# A nanobody against a DUF3343 protein

The surface we are looking at belongs to a DUF3343 domain-containing protein from Tissierellia. It runs from a helix through a loop into a strand, and it mixes charged side chains with aromatic and aliphatic ones. Our binder, a nanobody, covers it largely with its three variable loops, the CDRs.

Here is the target: MEFDCIITFDTMSYVLKFEKVLKQNNIKVQLKPVPREFSSSCGTCGAIYSEDLEKALSICKSEKIRYDEIFQLNK

And here is the starting nanobody: QVQLQESGGGLVQAGGSLRLSCKASGITVSNATMTWYRQAPGKERELVALIFRRGSIFTVDSVKGRFTISRDNVQNTVYLEMNNLKPEDTAVYYCNADDLRTFTQYWGQGTQVTVSS

Predicted starting complex, target first:
Amino acid sequence: MEFDCIITFDTMSYVLKFEKVLKQNNIKVQLKPVPREFSSSCGTCGAIYSEDLEKALSICKSEKIRYDEIFQLNK
Amino acid sequence: QVQLQESGGGLVQAGGSLRLSCKASGITVSNATMTWYRQAPGKERELVALIFRRGSIFTVDSVKGRFTISRDNVQNTVYLEMNNLKPEDTAVYYCNADDLRTFTQYWGQGTQVTVSS
Repeated sequence: MEFDCIITFDTMSYVLKFEKVLKQNNIKVQLKPVPREFSSSCGTCGAIYSEDLEKALSICKSEKIRYDEIFQLNK
Repeated sequence: QVQLQESGGGLVQAGGSLRLSCKASGITVSNATMTWYRQAPGKERELVALIFRRGSIFTVDSVKGRFTISRDNVQNTVYLEMNNLKPEDTAVYYCNADDLRTFTQYWGQGTQVTVSS
């Protein structure tokens, strides 16, 4: 089972809140180091399945979590 | 004061192409996550494609390779280029802007796309 979407954040507190609220909503999420090819002020990102992206973004909106950028993994 | 105005919808034969536009005023499209949704009769509204503030794109599998989202920062407009249209693409298409600085969403009124066989 491989996550195919990563979401970056400005701060570690947003990343931790992201993980907490997604788990509360039964969305699979894994915190991972940001891959070296991406620049980020926070070195940790959240990995999810792309099929969950719309729901994950909806949760970010309702929980006031400011995500930065989203990348699909091509592997 | 923020307004999103969709245009470019219409009636087209299967296999045809359309380009939808979403012109924004009161908000800068490069400062928001811009999303196209669609809603077919009797169905729930569904996400089609998004473009994020720094230009990364997400497109749902059902339209991948056929639909392309893009953005023109000079015209402050987001586009959905739709190719190889199918009757199941028939829906009202909506533009959405999500301003992450204010956590506020804005919606357009929609534009009808009808694909005949």

The structures are all modeled, so every effect on binding is a prediction and not a measurement. Residues are numbered sequentially along each chain, not by an antibody scheme. Each mutant is made from, and compared with, the best design so far, which we call the working design.

## CDR2 and CDR3 across the site

We begin with arginine 53 to asparagine, in CDR2, where the arginine hydrogen-bonds to the backbone of target Tyr67. The mutant ranks worse. Its placement on the target is uncertain, so we can only suppose that asparagine is too short to reach that backbone.

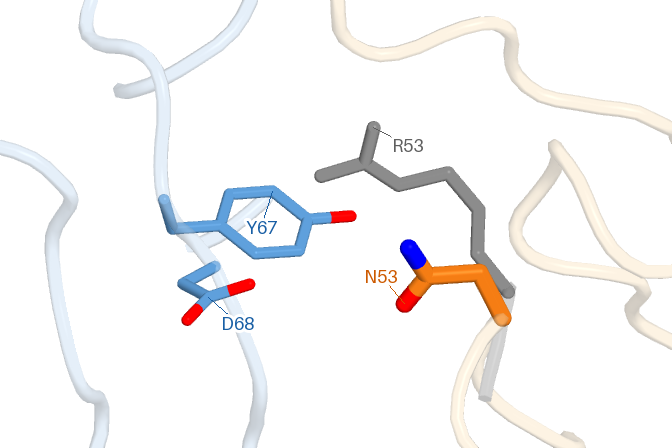
Arginine 53 to asparagine, with the old side chain in gray, the new one in orange, and target Tyr67 and Asp68 in blue. Dashes in these pictures mark polar contacts in a single prediction; the description keeps to bonds found in a majority of the models.

Next we combine arginine 54 to proline, aspartate 98 to glutamate and phenylalanine 103 to glutamine. Arg54 forms a salt bridge with target Asp68 and a backbone hydrogen bond to Glu69. In CDR3, Asp98 pairs with target Lys61, and Phe103 lies against target Lys64, Ile65 and Arg66. Predicted binding is greatly reduced, and no reliable complex emerges. Proline has neither a charge nor a backbone NH, which may matter, but any of the three could be responsible.

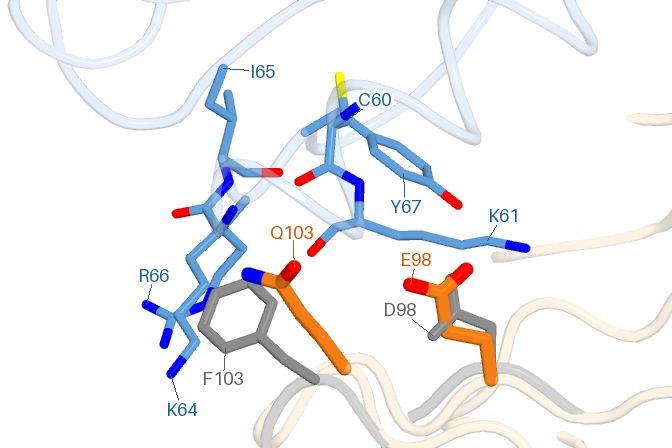
Phenylalanine 103 to glutamine and aspartate 98 to glutamate, laid onto the earlier pose beside target Lys61 and Lys64 through Tyr67.

Now take serine 56 to leucine, aspartate 98 to asparagine and phenylalanine 103 to tyrosine. We have met the CDR3 pair, and Ser56 hydrogen-bonds to target Glu69 and the backbone of Ile70. This mutant ranks far worse. Losing a hydroxyl and a charge could be costly, though without a dependable structure we cannot tell.

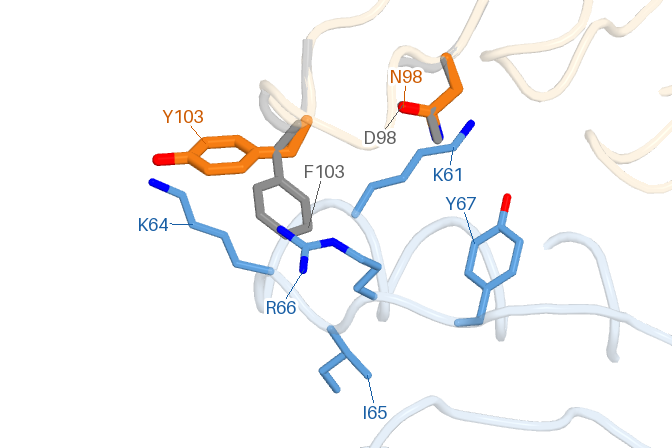
Phenylalanine 103 to tyrosine and aspartate 98 to asparagine, laid onto the earlier pose near target Lys61 and Lys64 through Tyr67.

Consider phenylalanine 52 to leucine, where the CDR2 ring touches target Leu57, Tyr67 and Ile70. The substitution is expected to enhance affinity, and it enters the working design. Leucine keeps target Tyr67 and Ile70 and trades Leu57 for Glu69. Binder framework residues Tyr37 and Leu47 gain contacts with target Glu54, and binder Asp98 gains a hydrogen bond to target Tyr67. Perhaps a smaller hydrophobic side chain lets the nanobody settle more snugly.

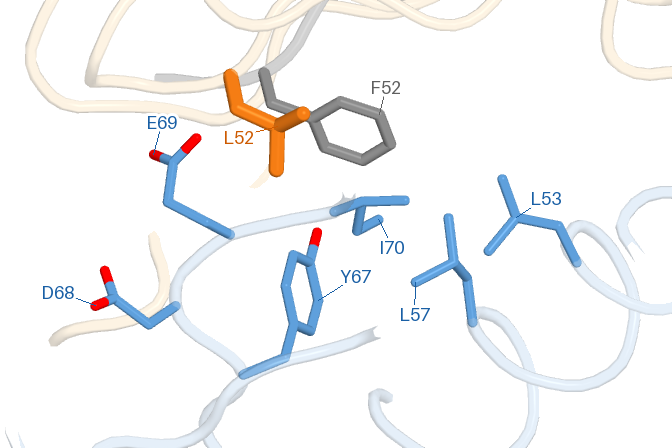
Phenylalanine 52 to leucine, among target Leu57, Tyr67, Glu69 and Ile70.

Our next mutant carries arginine 54 to lysine, aspartate 98 to tyrosine and glutamine 105 to aspartate. Arg54 holds target Asp68 and Glu69, Asp98 meets target Lys61 and Tyr67, and Gln105 in CDR3 hydrogen-bonds to that same lysine. The mutant outperforms the working design in silico, so all three carry forward.

Lys54 preserves the salt bridge and backbone bond, Tyr98 rests against target Lys61 and Tyr67, and Asp105 forms a salt bridge with target Lys61. Binder Ser56 engages the target strand more fully, while binder Tyr37 and Phe103 let go of target Glu54 and Ile65, respectively. The new charge pair plausibly helps, but we cannot divide the credit.

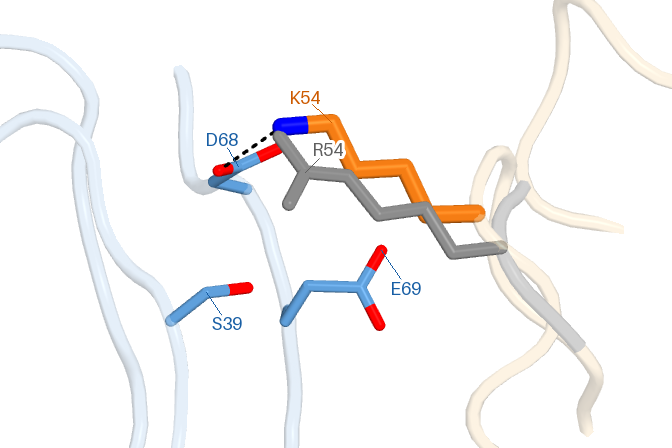
Arginine 54 to lysine, with target Ser39, Asp68 and Glu69.

## Along the target strand

We turn to serine 56 to glycine. The serine now hydrogen-bonds to target Glu69 and the Ile70 backbone, and touches Phe71. Predicted binding is reduced. Glycine makes no lasting contact, and binder Tyr98 loses target Tyr67. The missing hydroxyl and a floppier backbone are both likely costs.

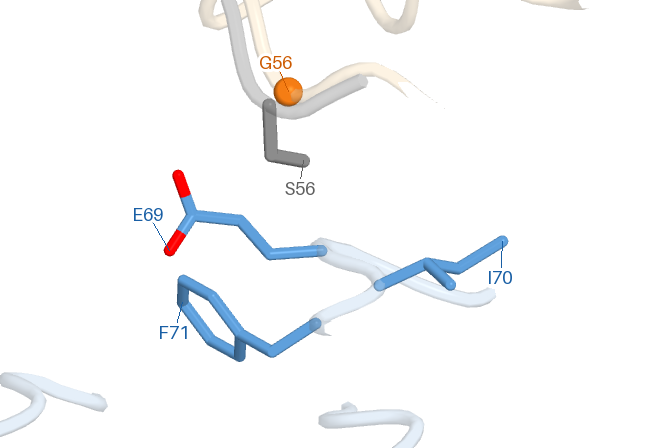
Serine 56 to glycine, opposite target Glu69, Ile70 and Phe71.

Here we have leucine 52 to glutamate, phenylalanine 58 to tryptophan and leucine 100 to tyrosine. Leu52 sits on target Tyr67, Glu69 and Ile70; Phe58, also in CDR2, on target Ser50, Leu53 and Gln72; and Leu100, in CDR3, on target Arg66 and Tyr67. The combination underperforms by a wide margin in silico and cannot be placed with confidence. An acid beside target Glu69 is one suspect, and crowding by the larger rings is another.

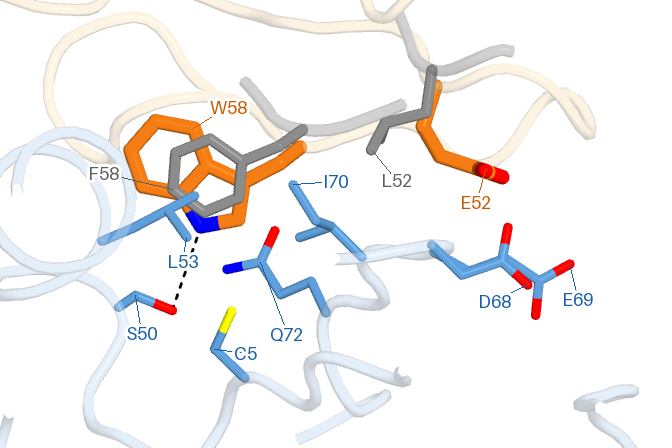
Phenylalanine 58 to tryptophan and leucine 52 to glutamate, with target residues including Leu53, Glu69, Ile70 and Gln72.

What about serine 56 to lysine, which replaces a hydrogen-bonding partner of target Glu69 and Ile70 with a positive charge? This mutant is predicted to bind far more weakly. The lysine touches only target Phe71 and forms no salt bridge. Binder Lys54 loses its backbone bond, and binder Leu52 and Tyr98 both leave target Tyr67. The position seems to need a small polar group.

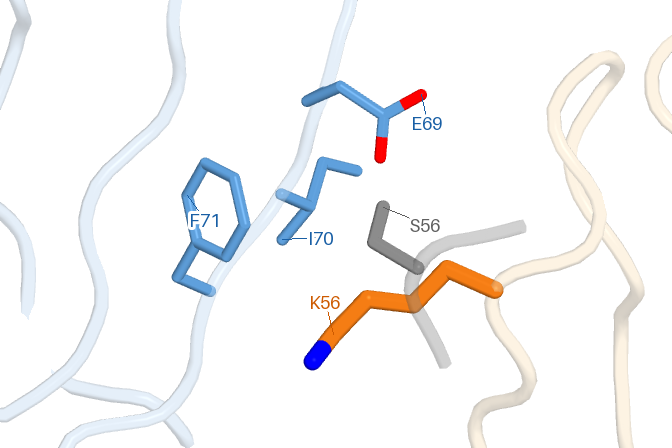
Serine 56 to lysine, alongside target Glu69, Ile70 and Phe71.

Then come leucine 52 to isoleucine, lysine 54 to tyrosine and leucine 100 to glutamate. Both leucines touch target Tyr67, and the lysine pairs with target Asp68. The result ranks worse. Neither Ile52 nor Glu100 retains the contact with target Tyr67, Tyr54 lacks the salt bridge and backbone bond, and binder Ser56 loosens from the strand. Any of these losses may contribute.

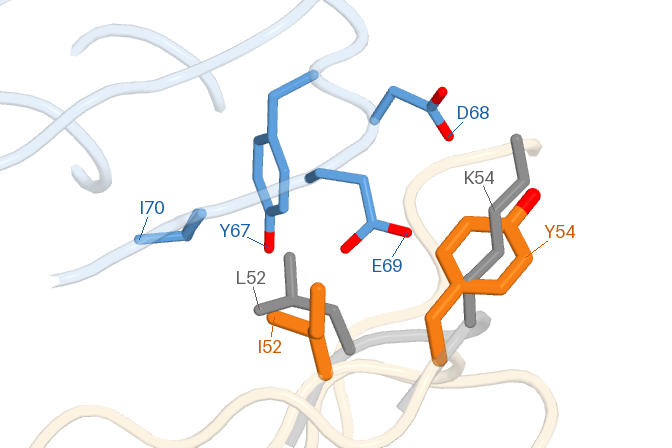
Leucine 52 to isoleucine and lysine 54 to tyrosine, against target Tyr67 through Ile70.

Take lysine 54 to asparagine, changing only the partner of target Asp68 and Glu69. It is expected to reduce affinity sharply. Asparagine hydrogen-bonds to target Glu69 but loses Asp68, and binder Ser56 loses its hydrogen bonds to the strand. This suggests that a long, positive side chain anchors the neighboring stretch of CDR2.

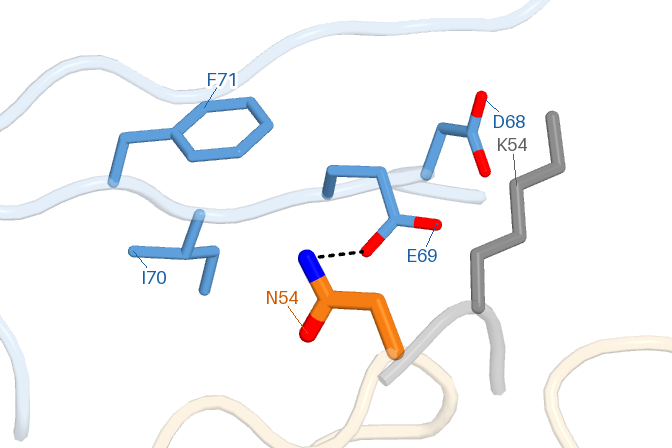
Lysine 54 to asparagine, facing target Asp68 through Phe71.

## The target helix and adjoining loop

This mutant joins leucine 50 to isoleucine, arginine 101 to tyrosine and phenylalanine 103 to isoleucine. Leu50 in CDR2 only grazes target Leu57 and Ile70, Arg101 in CDR3 brushes target Arg66, and Phe103 leans on target Lys64 and Arg66. It ranks far worse. Ile50 and Tyr101 stay marginal, Ile103 keeps only target Lys64, and CDR2 loses backbone bonds to the strand. A broad ring at 103 may cover those long target side chains better, but that effect is not isolated.

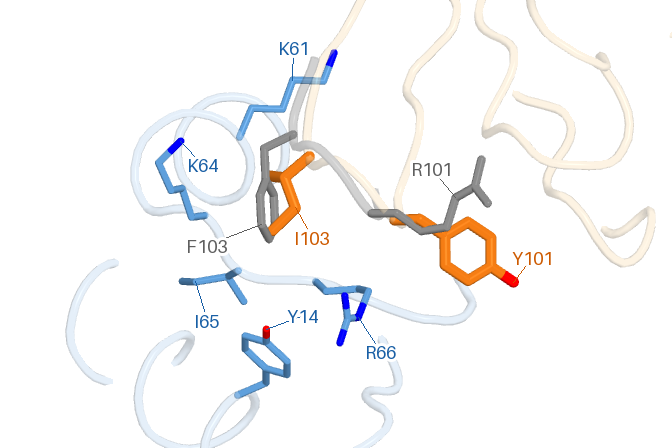
Phenylalanine 103 to isoleucine and arginine 101 to tyrosine, near target Lys64, Ile65 and Arg66.

Next is aspartate 105 to tryptophan, at the salt bridge with target Lys61. Predicted binding is much reduced. Tryptophan still touches the lysine but cannot complement its charge. Binder Ser56 also loses strand contacts, so the disturbance may spread across the interface.

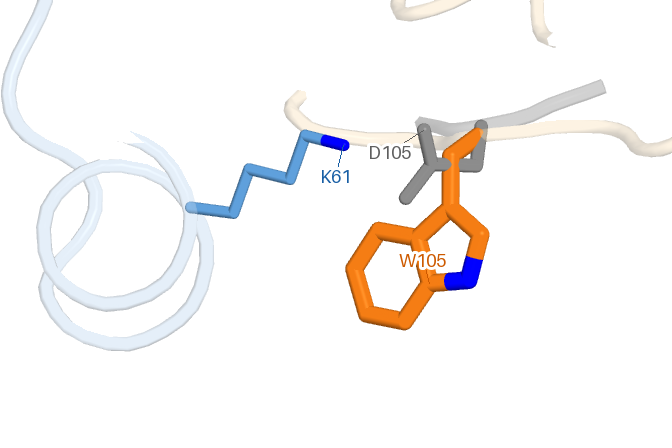
Aspartate 105 to tryptophan, beside target Lys61.

We move to phenylalanine 58 to histidine, leucine 100 to valine and phenylalanine 103 to threonine. Phe58 covers target Ser50, Leu53 and Gln72, while the other two cover the target loop at Lys64, Arg66 and Tyr67. In silico, the mutant underperforms heavily, with no trustworthy binding geometry. Each replacement is smaller and less hydrophobic, so lost packing is a reasonable guess.

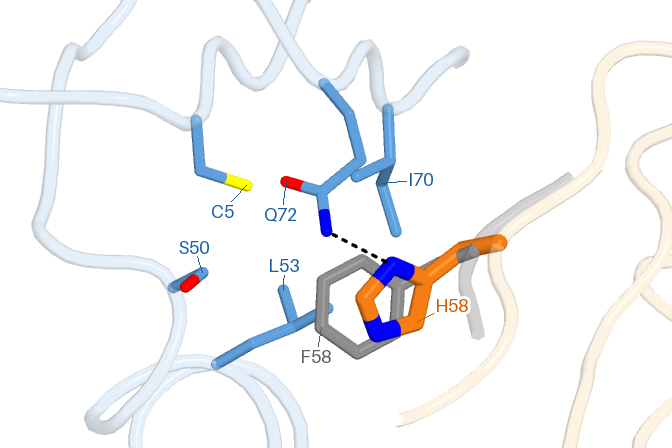
Phenylalanine 58 to histidine, amid target Cys5, Ser50, Leu53, Ile70 and Gln72.

## The target's Asp68 and Lys61

Now we see lysine 54 to tyrosine alone, where the lysine holds target Asp68 and Glu69. The mutant is predicted to bind more weakly. Tyrosine merely rests on target Glu69, and binder Ser56 loses its backbone bond to that residue. Again the missing charge is a likely cause.

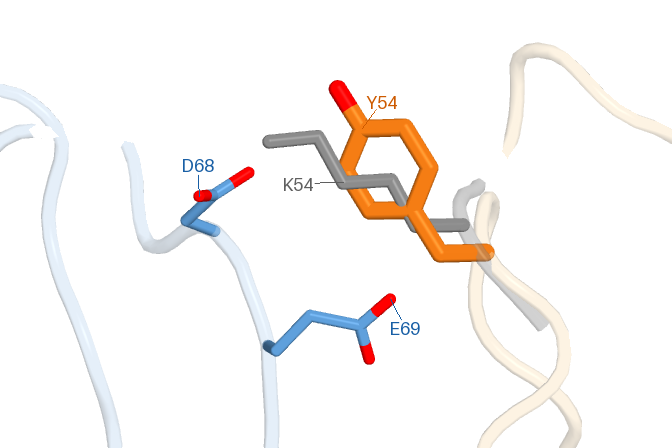
Lysine 54 to tyrosine, next to target Asp68 and Glu69.

Over in CDR3, aspartate 105 to leucine replaces the charged partner of target Lys61. It ranks far worse. Leucine touches the lysine without a salt bridge, and binder Leu47 and Ser56 lose backbone hydrogen bonds. Since leucine and tryptophan both fare poorly, losing the polar partner explains more than bulk does.

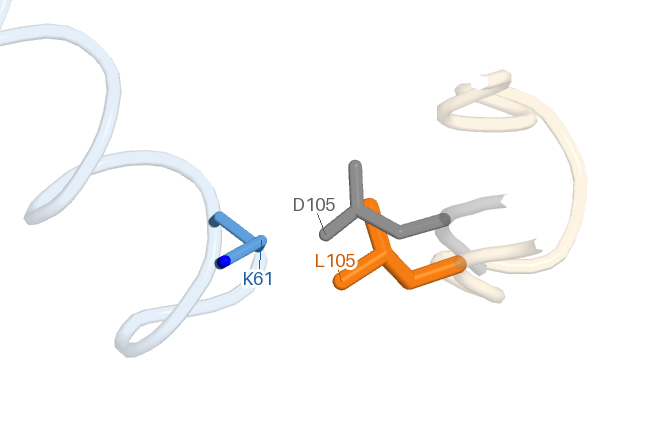
Aspartate 105 to leucine, with target Lys61.

## Around the target's Tyr67 and the strand

In CDR1 we have threonine 33 to valine, where the threonine hydrogen-bonds to target Tyr67. Predicted binding is improved, and valine joins the working design. It has nearly the same shape, with a methyl in place of the hydroxyl, and it nestles against the tyrosine. With binder Leu52, Tyr98 and Leu100 already around that ring, a nonpolar neighbor probably suits it better.

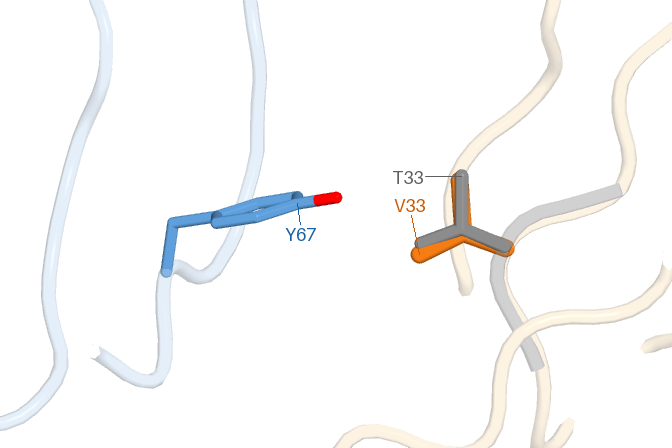
Threonine 33 to valine, at target Tyr67.

Back in CDR2, isoleucine 57 to threonine changes a residue that just skims target Ile70 and Gln72. Predicted binding is essentially unchanged, and isoleucine stays. Threonine is equally peripheral, which suggests that this side chain contributes little.

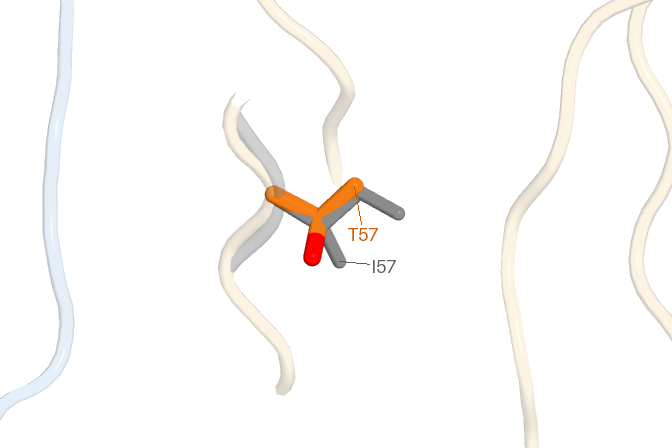
Isoleucine 57 to threonine, with no target residue near enough to draw.

Consider lysine 54 to histidine, at the salt bridge to target Asp68 and the backbone bond to Glu69. This is expected to reduce affinity greatly. Histidine hydrogen-bonds to target Asp68 and touches Glu69, but binder Ser56 loses much of its hold. Shorter and mostly neutral, histidine seems a poor stand-in for lysine. The contacts do not fully explain why it costs more than tyrosine.

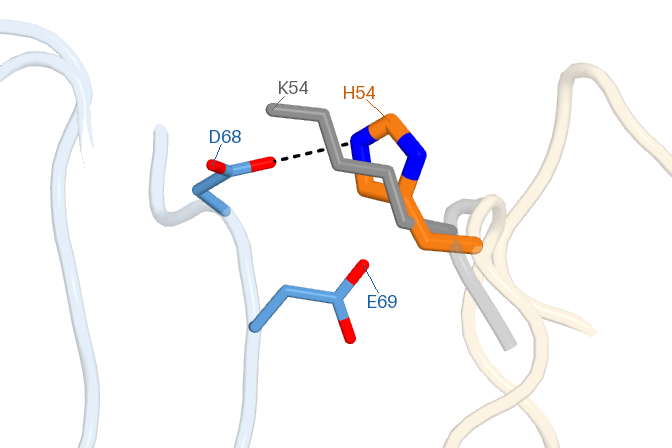
Lysine 54 to histidine, by target Asp68 and Glu69.

## The whole interface

The best design overall carries threonine 33 to valine, phenylalanine 52 to leucine, arginine 54 to lysine, aspartate 98 to tyrosine and glutamine 105 to aspartate. It ranks far better than the start, and its interface is predicted with confidence.

Here is its sequence: QVQLQESGGGLVQAGGSLRLSCKASGITVSNAVMTWYRQAPGKERELVALILRKGSIFTVDSVKGRFTISRDNVQNTVYLEMNNLKPEDTAVYYCNAYDLRTFTDYWGQGTQVTVSS

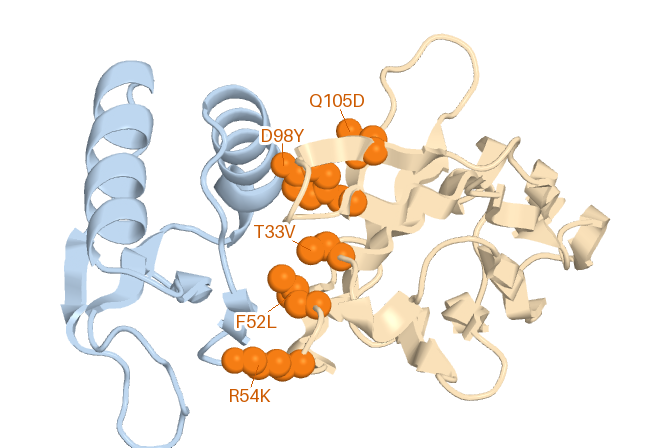
The final complex, with the target in pale blue, the binder in pale orange, and side chains that differ from the start as orange spheres.

So what does this target want? The predictions favor a long, positive side chain at binder position 54 for target Asp68, and an acid at 105 for target Lys61. They also favor a small, polar serine at 56, whose hydrogen bonds to the target strand slip in many poorly ranked mutants.

Around target Tyr67, they favor modest hydrophobic residues, valine at 33 and leucine at 52. Binder Phe58, Tyr98, Leu100 and Phe103 supply further packing, though we only see them changed alongside other positions. Binder Arg53 appears worth keeping, while position 57 tolerates threonine.

The predictions argue against neutral replacements for either charged anchor, against glycine or a long side chain at 56, and against shrinking several packing residues at once.